Biochemist: What surface of the target does the binder cover?

Structural biologist: The target is the nucleotide exchange factor GrpE from Lactobacillales, possibly just one domain of it. The binder, a nanobody, covers a patch where helices meet strands. All structures and binding effects here are model predictions, not experimental findings.

Biochemist: Here are the sequences, each numbered sequentially rather than by an antibody scheme.

Target: ISNIQKRNAKERQDAAKYRSQSLAQNLLNVIDNLERAIASPSESEDAQNLKKGIEMVYESFLYALKEEGIEEIDALDQPFDPTLHHAVQTVPVEEGQEADLVVQVYQKGYKLKDRVLRPAMVIVSQ

Starting binder: QVQLVESGGGLVQAGGSLRLSCAASGSKLSIYATGWYRQAPGKQRELVAAIASNGGTIYADSVKGRFTLSRDNAKNTVYLQMNSLKPEDTAVYYCNVLTDEPYWGQGTQVTVSS

Modelled complex:
């Protein structure tokens, strides 16, 4: 009974800690779409001004997510970590460059506190 | 629990085409990257193609221009269209969803006769 009570308390703690997990996972597509819109070429002054407004919304969105414990996984120029990153390609180590570094991020990863929502999809030096 | 079912493999003449499917349950393919890998007898498993959540694709050099990867979010399915098949493409093809713990399908055999 004591062990059952401890397990139940742990489960309640985890449920509260990660209560936003399902919502956070669904919002990852929103982040991806905002980034695609920002990355689109803007040639007119009106389009560039709109893009600046979208960038401000994007930054406010990321800030709100961070306050809920949702953060981008550090990847670019970091040591490869298979618990956080998935390597889909490798490239030869260039002169003066260390091996086993993330040299390109193809898809950003996100975590909710210490739980990975989506790993980063990366290219690694070897 | 994530489950993946590959299908669409078979025997085909060189120069022919096949379309592989990877249907997923227990996870949304629109959130995660999905990859197709292959393993020929006596060789290590190698990446064939991957599609990111935003739809961007990466292809192995050996299949560039011949294979096309696509995703249908409504059916929660990823497709690999394989054209201009060569005997060197003979392998078991596996789909893999890159969640926090990657899941693999059971594989589908593709055999290309000369």
């Amino acid at each position: 009974i004591s062990n059952i009570q401890k397990r139940n308390a742990k489960e309640r703690q985890d449920a509260a800690k990660y209560r936003s997990q399902s919502l956070a996972q669904n919002l990852l597509n929103v982040i991806d779409n905002l980034e695609r819109a920002i990355a689109s070429p803007s040639e007119s002054e009106d389009a560039q001004n709109l893009k600046k407004g979208i960038e401000m919304v994007y930054e406010s969105f990321l800030y709100a997510l961070k306050e809920e414990g949702i953060e981008e996984i550090d990847a670019l120029d970091q040591p490869f970590d298979p618990t956080l990153h998935h390597a889909v390609q490798t490239v030869p180590v260039e002169e003066g460059q260390e091996a086993d570094l993330v040299v390109q991020v193809y898809q950003k990863g996100y975590k909710l506190k210490d739980r990975v929502l989506r790993p980063a999809m990366v290219i690694v030096s070897q | 629990q994530v489950q993946l079912v590959e299908s669409g493999g078979g025997l085909v003449q060189a120069g022919g085409s096949l379309r592989l499917s990877c249907a997923a349950s227990g996870s949304k393919l629109s959130i995660y990257a999905t990859g197709w890998y292959r393993q020929a007898p006596g060789k290590q498993r190698e990446l064939v193609a991957a599609i990111a959540s935003n739809g961007g694709t990466i292809y192995a050099d050996s299949v560039k221009g011949r294979f096309t990867l696509s995703r249908d979010n409504a059916k929660n399915t990823v497709y690999l269209q394989m054209n201009s098949l060569k005997p060197e493409d003979t392998a078991v093809y596996y789909c893999n969803v890159l969640t926090d713990e990657p899941y693999w399908g059971q594989g589908t055999q593709v055999t290309v006769s000369s």

Does L98V, in CDR3, compromise binding relative to this starting design?

Structural biologist: No, it's a predicted improvement. The binder's Leu98 rests against the target's His86, while valine also meets Pro119 and Met121. The shorter side chain probably lets these surfaces close together, and CDR2 gains backbone hydrogen bonds to the target's Tyr106. This mutant becomes the incumbent, the best design so far, on which the next is built.

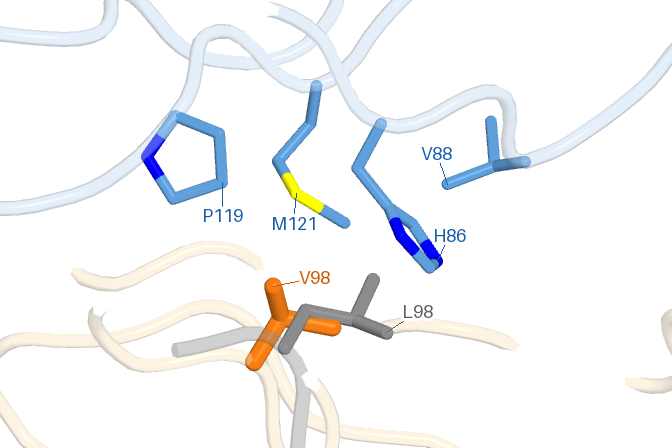
L98V, with the old side chain in gray, the new in orange, and target residues His86, Val88, Pro119 and Met121 in blue. Only one of the repeated predictions is pictured each time, with dashes for its possible hydrogen bonds; the discussion ignores those that don't recur across predictions.

Biochemist: Does G56I, in CDR2, improve complementarity with the target?

Structural biologist: Yes, predicted binding improves. The binder's Gly56 offers the target's Tyr106 a backbone hydrogen bond. Isoleucine instead lies against that residue, and covering an aromatic ring with a nonpolar side chain plausibly pays better, even though the binder's Ala50 loses contact there. The substitution is kept.

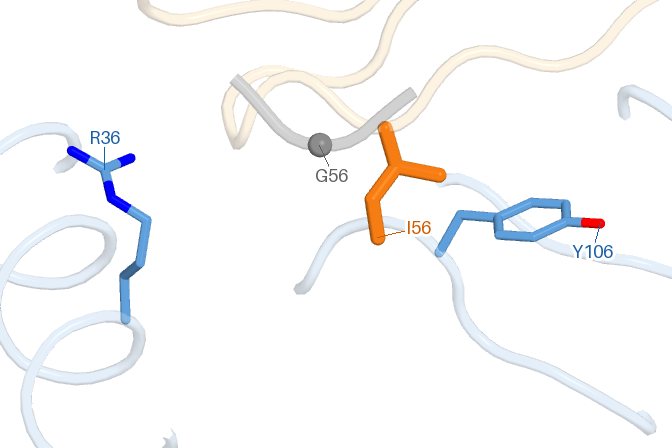
G56I beside the target's Arg36 and Tyr106.

Biochemist: True or false: S30R, A52L and E101G together would boost affinity.

Structural biologist: True, predicted affinity goes up. In CDR1, Ser30 hydrogen-bonds to the target's Asn29, whereas the longer arginine bonds to Ser22, Gln25 and Asn26. In CDR2, Ala52 touches the target's Met121, and leucine adds Tyr106 and Gln107. In CDR3, Glu101 has no steady partner and glycine just grazes the target's Pro119. The credit can't be divided, and all three join the incumbent.

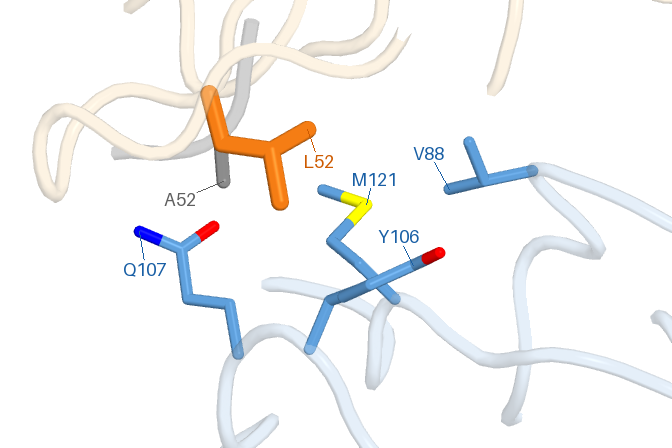
A52L among the target's Val88, Tyr106, Gln107 and Met121.

Biochemist: Do Y32R, N54L and Y59T compromise binding relative to the incumbent?

Structural biologist: Yes, severely: no reliable complex is predicted, so the incumbent stays. Its Tyr32, in CDR1, lies against the target's Leu28 and Arg118 and hydrogen-bonds to the Gln25 backbone. Its Asn54, in CDR2, bonds to the target's Tyr106 backbone, while Tyr59 has no steady contact. Arginine might be repelled by Arg118, and leucine's side chain can't hydrogen-bond, but both explanations are conjecture.

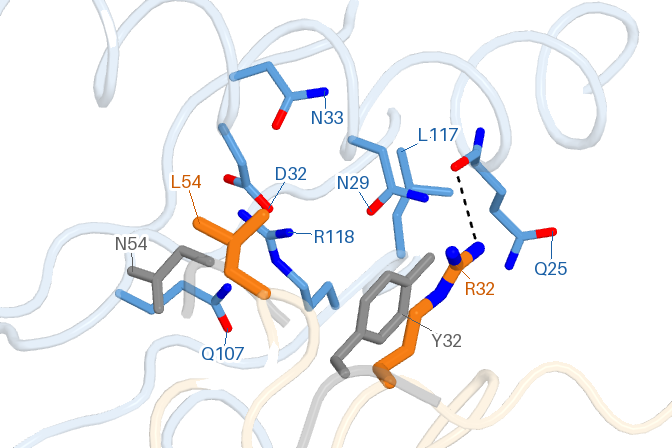
Y32R and N54L with target residues including Gln25, Asp32, Gln107 and Arg118.

Biochemist: Do L52F, I56Y and N96Q improve complementarity?

Structural biologist: No, predicted binding worsens sharply. Phe52 retains leucine's partners and adds the target's Val88, Tyr56 still meets Tyr106, and Gln96 in CDR3 turns a glancing contact with His86 into a hydrogen bond. Yet the binder's Tyr32 and Asn54 lose their bonds to the backbone of Gln25 and Tyr106. Perhaps the larger rings crowd the interface; more contact needn't mean a better fit.

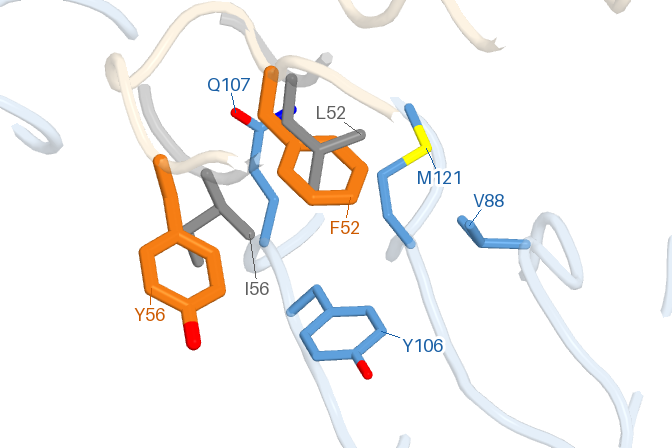
L52F and I56Y near the target's Val88, Tyr106, Gln107 and Met121.

Biochemist: True or false: A50Y, N54H and Y59F, all in CDR2, would boost affinity.

Structural biologist: False; predicted affinity stays about level. Where alanine only brushes the target's Val88, Tyr50 leans on it and hydrogen-bonds to His86. His54 stays near the target's Asp32 and Arg36 but lacks asparagine's hydrogen bonds, and position 59 remains uninvolved. Gains and losses may cancel, and the incumbent stands.

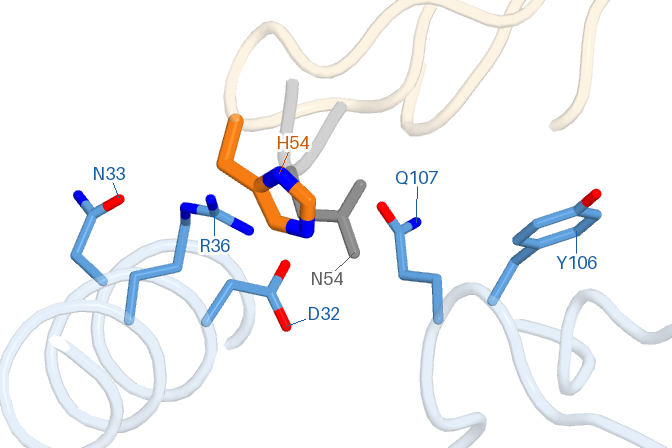
N54H with target residues including Asp32, Arg36, Tyr106 and Gln107.

Biochemist: Do Y32F, N54Q and V98L compromise binding?

Structural biologist: Yes, the prediction is weaker. Without a hydroxyl, Phe32 loses the bond to the target's Gln25 and shifts toward Leu117, Pro119 and Met121. Gln54 bonds to the target's Asp32 instead of Arg36 and Tyr106, and Leu98 loses Pro119. This mutant alone can't tell us which matters most.

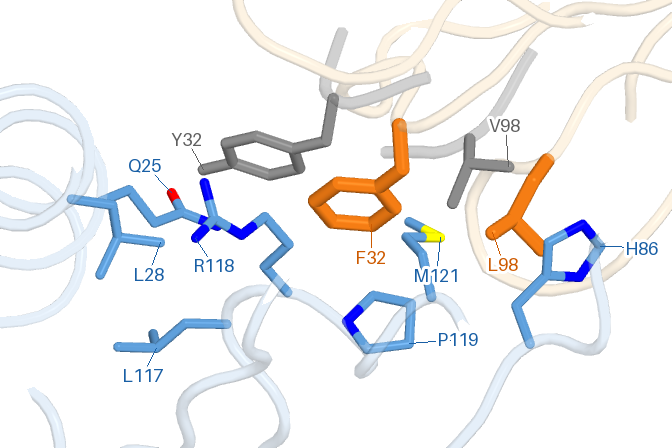
Y32F and V98L with target residues including Gln25, His86, Arg118 and Pro119.

Biochemist: Does V98L by itself improve complementarity?

Structural biologist: No, predicted binding worsens. Leucine keeps the target's His86 and Met121 but again loses Pro119, and the binder's Tyr32 and Ala33 lose contact with Leu28 and Met121, respectively. Valine now beats leucine in two backgrounds, suggesting that space is tight. This substitution could also account for the previous mutant's decline.

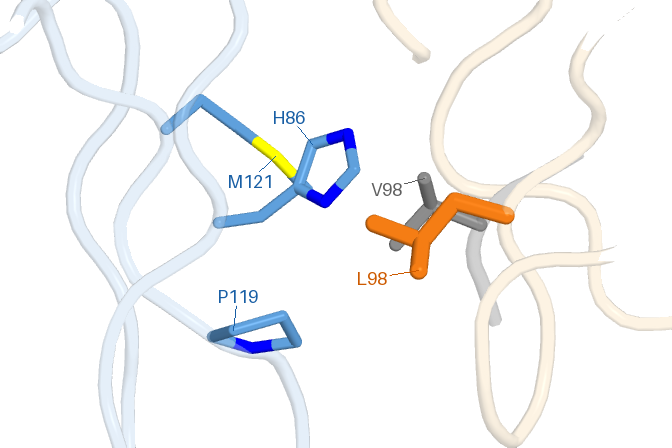
V98L against the target's His86, Pro119 and Met121.

Biochemist: True or false: R30S, I58F and D100N would boost affinity.

Structural biologist: False; predicted affinity collapses, with no dependable binding arrangement. The mutant gives up Arg30's hydrogen bonds to the target's helix, enlarges CDR2's Ile58 beside the target's Tyr106, and neutralizes Asp100, a marginal CDR3 contact. Earlier designs dock with Ser30, so that reversal alone seems an unlikely explanation.

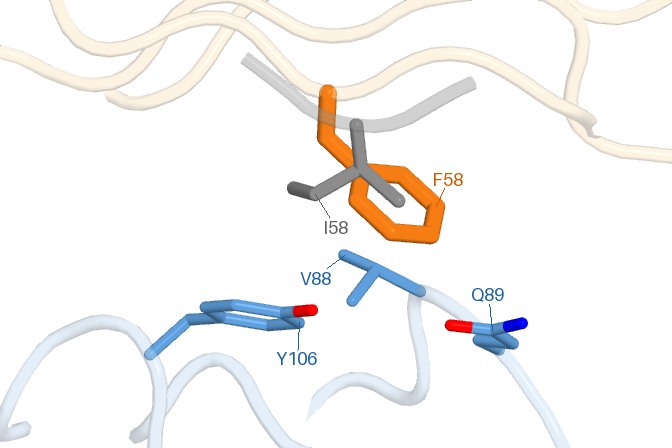
I58F near the target's Val88, Gln89 and Tyr106.

Biochemist: Does S53L, in CDR2, compromise binding?

Structural biologist: Yes, the modelled binding is weaker. The binder's Ser53 hydrogen-bonds to the target's Gln107. Leucine can do so only through its backbone, and its side chain meets Asn29. The binder's Asn54 and Ile56 also lose hold of the target's Tyr106. A bulky nonpolar group seems ill suited to this polar spot.

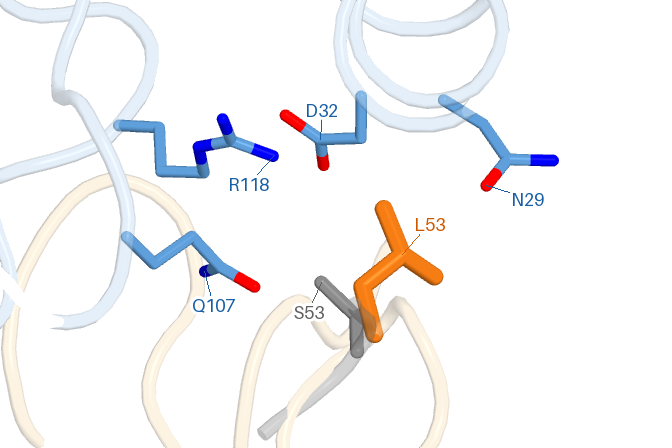
S53L among the target's Asn29, Asp32, Gln107 and Arg118.

Biochemist: Do I58V, D100A and G101E improve complementarity?

Structural biologist: No, predicted binding is far worse. Val58 still touches the target's Tyr106, Ala100 skims the same residues as aspartate, and Glu101 finds no steady partner. Those local changes hardly explain the drop. Farther away, the binder's Tyr32 loses the target's Gln25 and Leu28, and framework Tyr37 loses its bond to the Val88 backbone.

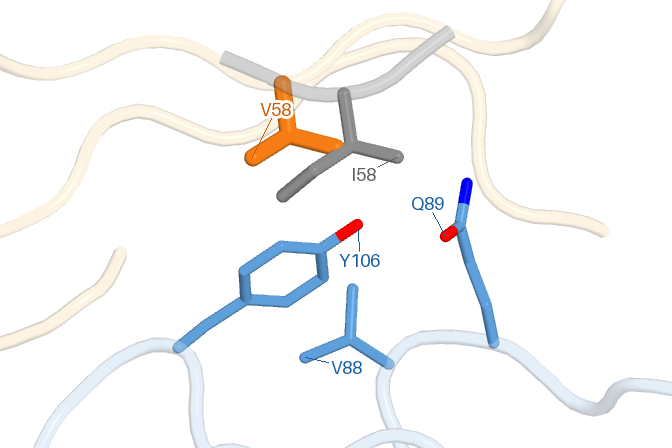
I58V beside the target's Val88, Gln89 and Tyr106.

Biochemist: True or false: Y32K, T99G and P102V would boost affinity.

Structural biologist: False; predicted affinity falls steeply, and the model can't place the binder with confidence. Lysine replaces Tyr32's ring with a positive charge near the target's Arg118. The binder's Thr99 and Pro102 make only faint contacts, but replacing them could loosen CDR3. Either effect might contribute.

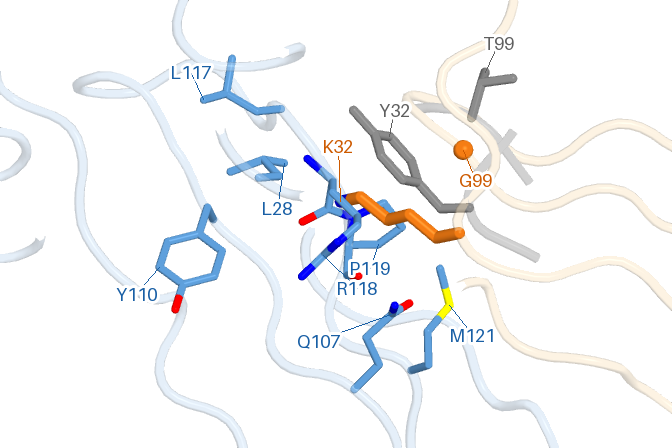
Y32K and T99G, laid onto the earlier design's pose, with target residues including Leu28, Leu117, Arg118 and Pro119.

Biochemist: Do Y32N, S53D and P102A compromise binding?

Structural biologist: Yes, badly; again no credible complex is predicted. Asparagine offers less surface than Tyr32 to the target's Leu28 and Arg118. Aspartate in place of Ser53 would bring negative charge near the target's Asp32, and alanine removes proline's restraint on CDR3. Without a trustworthy structure, these remain possibilities.

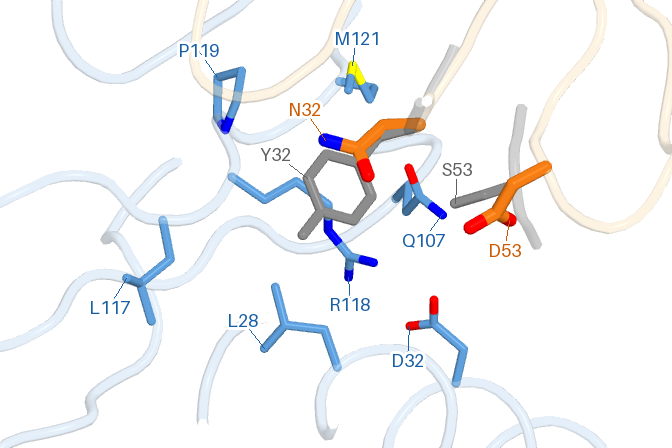
Y32N and S53D, laid onto the earlier design's pose, with target residues including Leu28, Asp32, Gln107 and Arg118.

Biochemist: Do Y32M, S53T and D100E improve complementarity?

Structural biologist: No, predicted binding worsens. Met32 touches the target's Gln25 and Arg118 but loses tyrosine's hydrogen bond and its contact with Leu28. Thr53 keeps a bond to the target's Gln107 and adds Arg118, while Glu100 stays peripheral. The extra hydrogen bonding doesn't rescue the mutant, and no single substitution can be blamed.

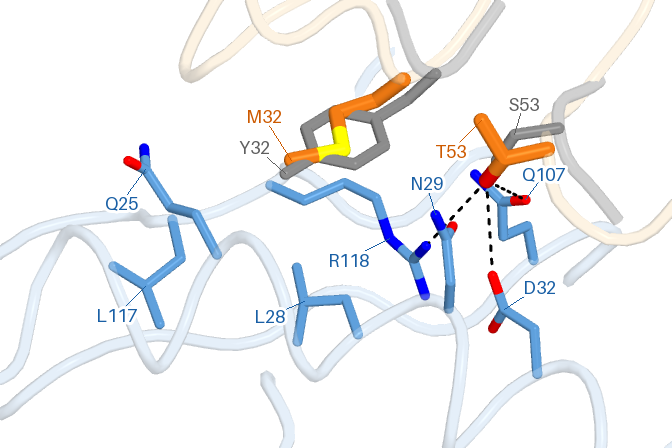
Y32M and S53T with target residues including Gln25, Leu28, Gln107 and Arg118.

Biochemist: True or false: S53V alone would boost affinity.

Structural biologist: False; predicted affinity goes down. Like leucine, valine bonds to the target's Gln107 only through its backbone, and the binder's Tyr32 loses its bond to Gln25. Since even this smaller nonpolar residue loses, I infer that serine's hydroxyl, its compactness, or both are useful.

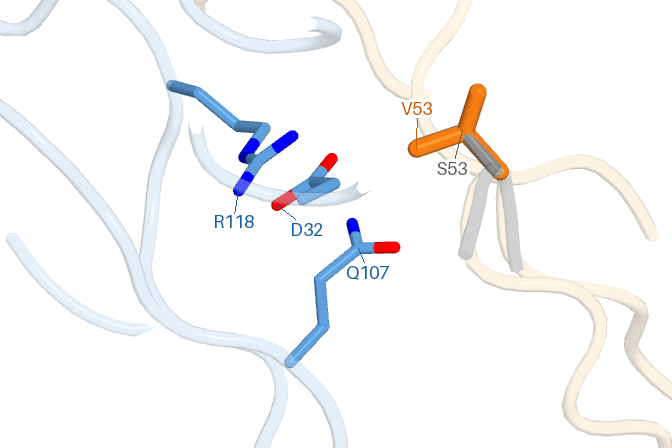
S53V near the target's Asp32, Gln107 and Arg118.

Biochemist: Does Y32T compromise binding?

Structural biologist: No, it roughly matches the incumbent in the prediction, without displacing it. Threonine gives up the target's Gln25 and Leu28 but stays against Arg118, and its backbone bonds to Gln107. The binder's Ser53 and Asn54 gain backbone bonds to Gln107 too, and Ser53 reaches Arg118, which may compensate. So the ring appears dispensable, and its loss alone needn't explain the earlier setbacks.

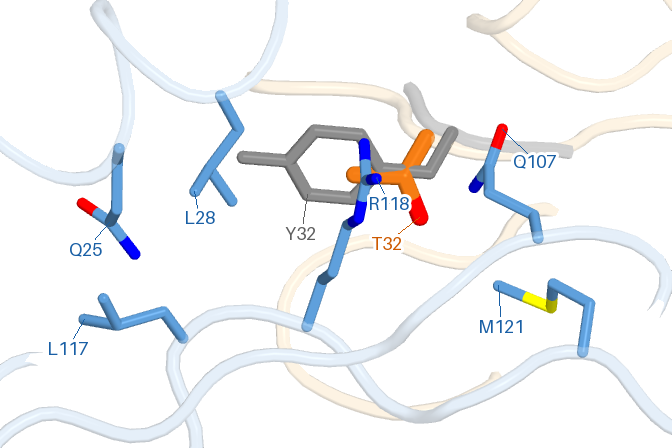
Y32T with target residues including Gln25, Leu28, Gln107 and Arg118.

Biochemist: Do Y32F, Y59K and N96I improve complementarity?

Structural biologist: No, predicted binding is much worse, and the binder sits differently. Phe32 leaves tyrosine's partners and only grazes the target's His86. Position 59, previously uninvolved, makes a backbone bond to the target's Gln126, and Ile96 brushes Thr83 rather than His86. These contacts describe another arrangement without revealing which substitution causes it.

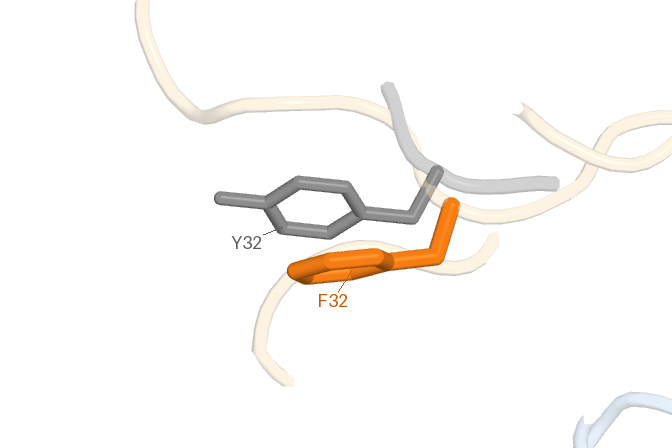
Y32F, with the old binder laid onto the new pose and no target residue close enough to be drawn.

Biochemist: Which design comes out best overall?

Structural biologist: The incumbent carrying L98V, G56I, S30R, A52L and E101G. Its predicted binding is far better than the starting design's, and its interface is modelled with confidence.

Final binder: QVQLVESGGGLVQAGGSLRLSCAASGSKLRIYATGWYRQAPGKQRELVAAILSNGITIYADSVKGRFTLSRDNAKNTVYLQMNSLKPEDTAVYYCNVVTDGPYWGQGTQVTVSS

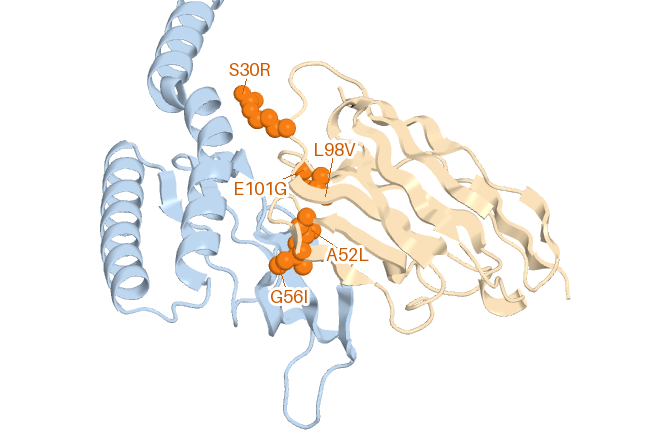
The whole final complex, with the target in pale blue, the binder in pale orange, and side chains that differ from the start as orange spheres.

Biochemist: So what does this target want from a binder?

Structural biologist: The predictions favor nonpolar side chains of moderate size over the strands, with polar groups toward the helices. The clearest cases are a compact valine at binder position 98, against the target's His86, Pro119 and Met121; isoleucine at 56, against Tyr106; and a small, polar serine at 53, bonding to Gln107.

The binder's Leu52 and Ile58 also cover Tyr106, Arg30 bonds along the helix around Gln25, and Asn54 bonds to the Tyr106 backbone, though none is varied alone. At binder position 32, tyrosine or threonine serves against the target's Arg118. Framework Tyr37 and Leu47 meet the target's Val88.

The predictions argue against leucine at 98 and leucine or valine at 53. Aromatic rings at 52, 56 or 58 and positive charge at 32 also warrant caution, although they appear only alongside other substitutions.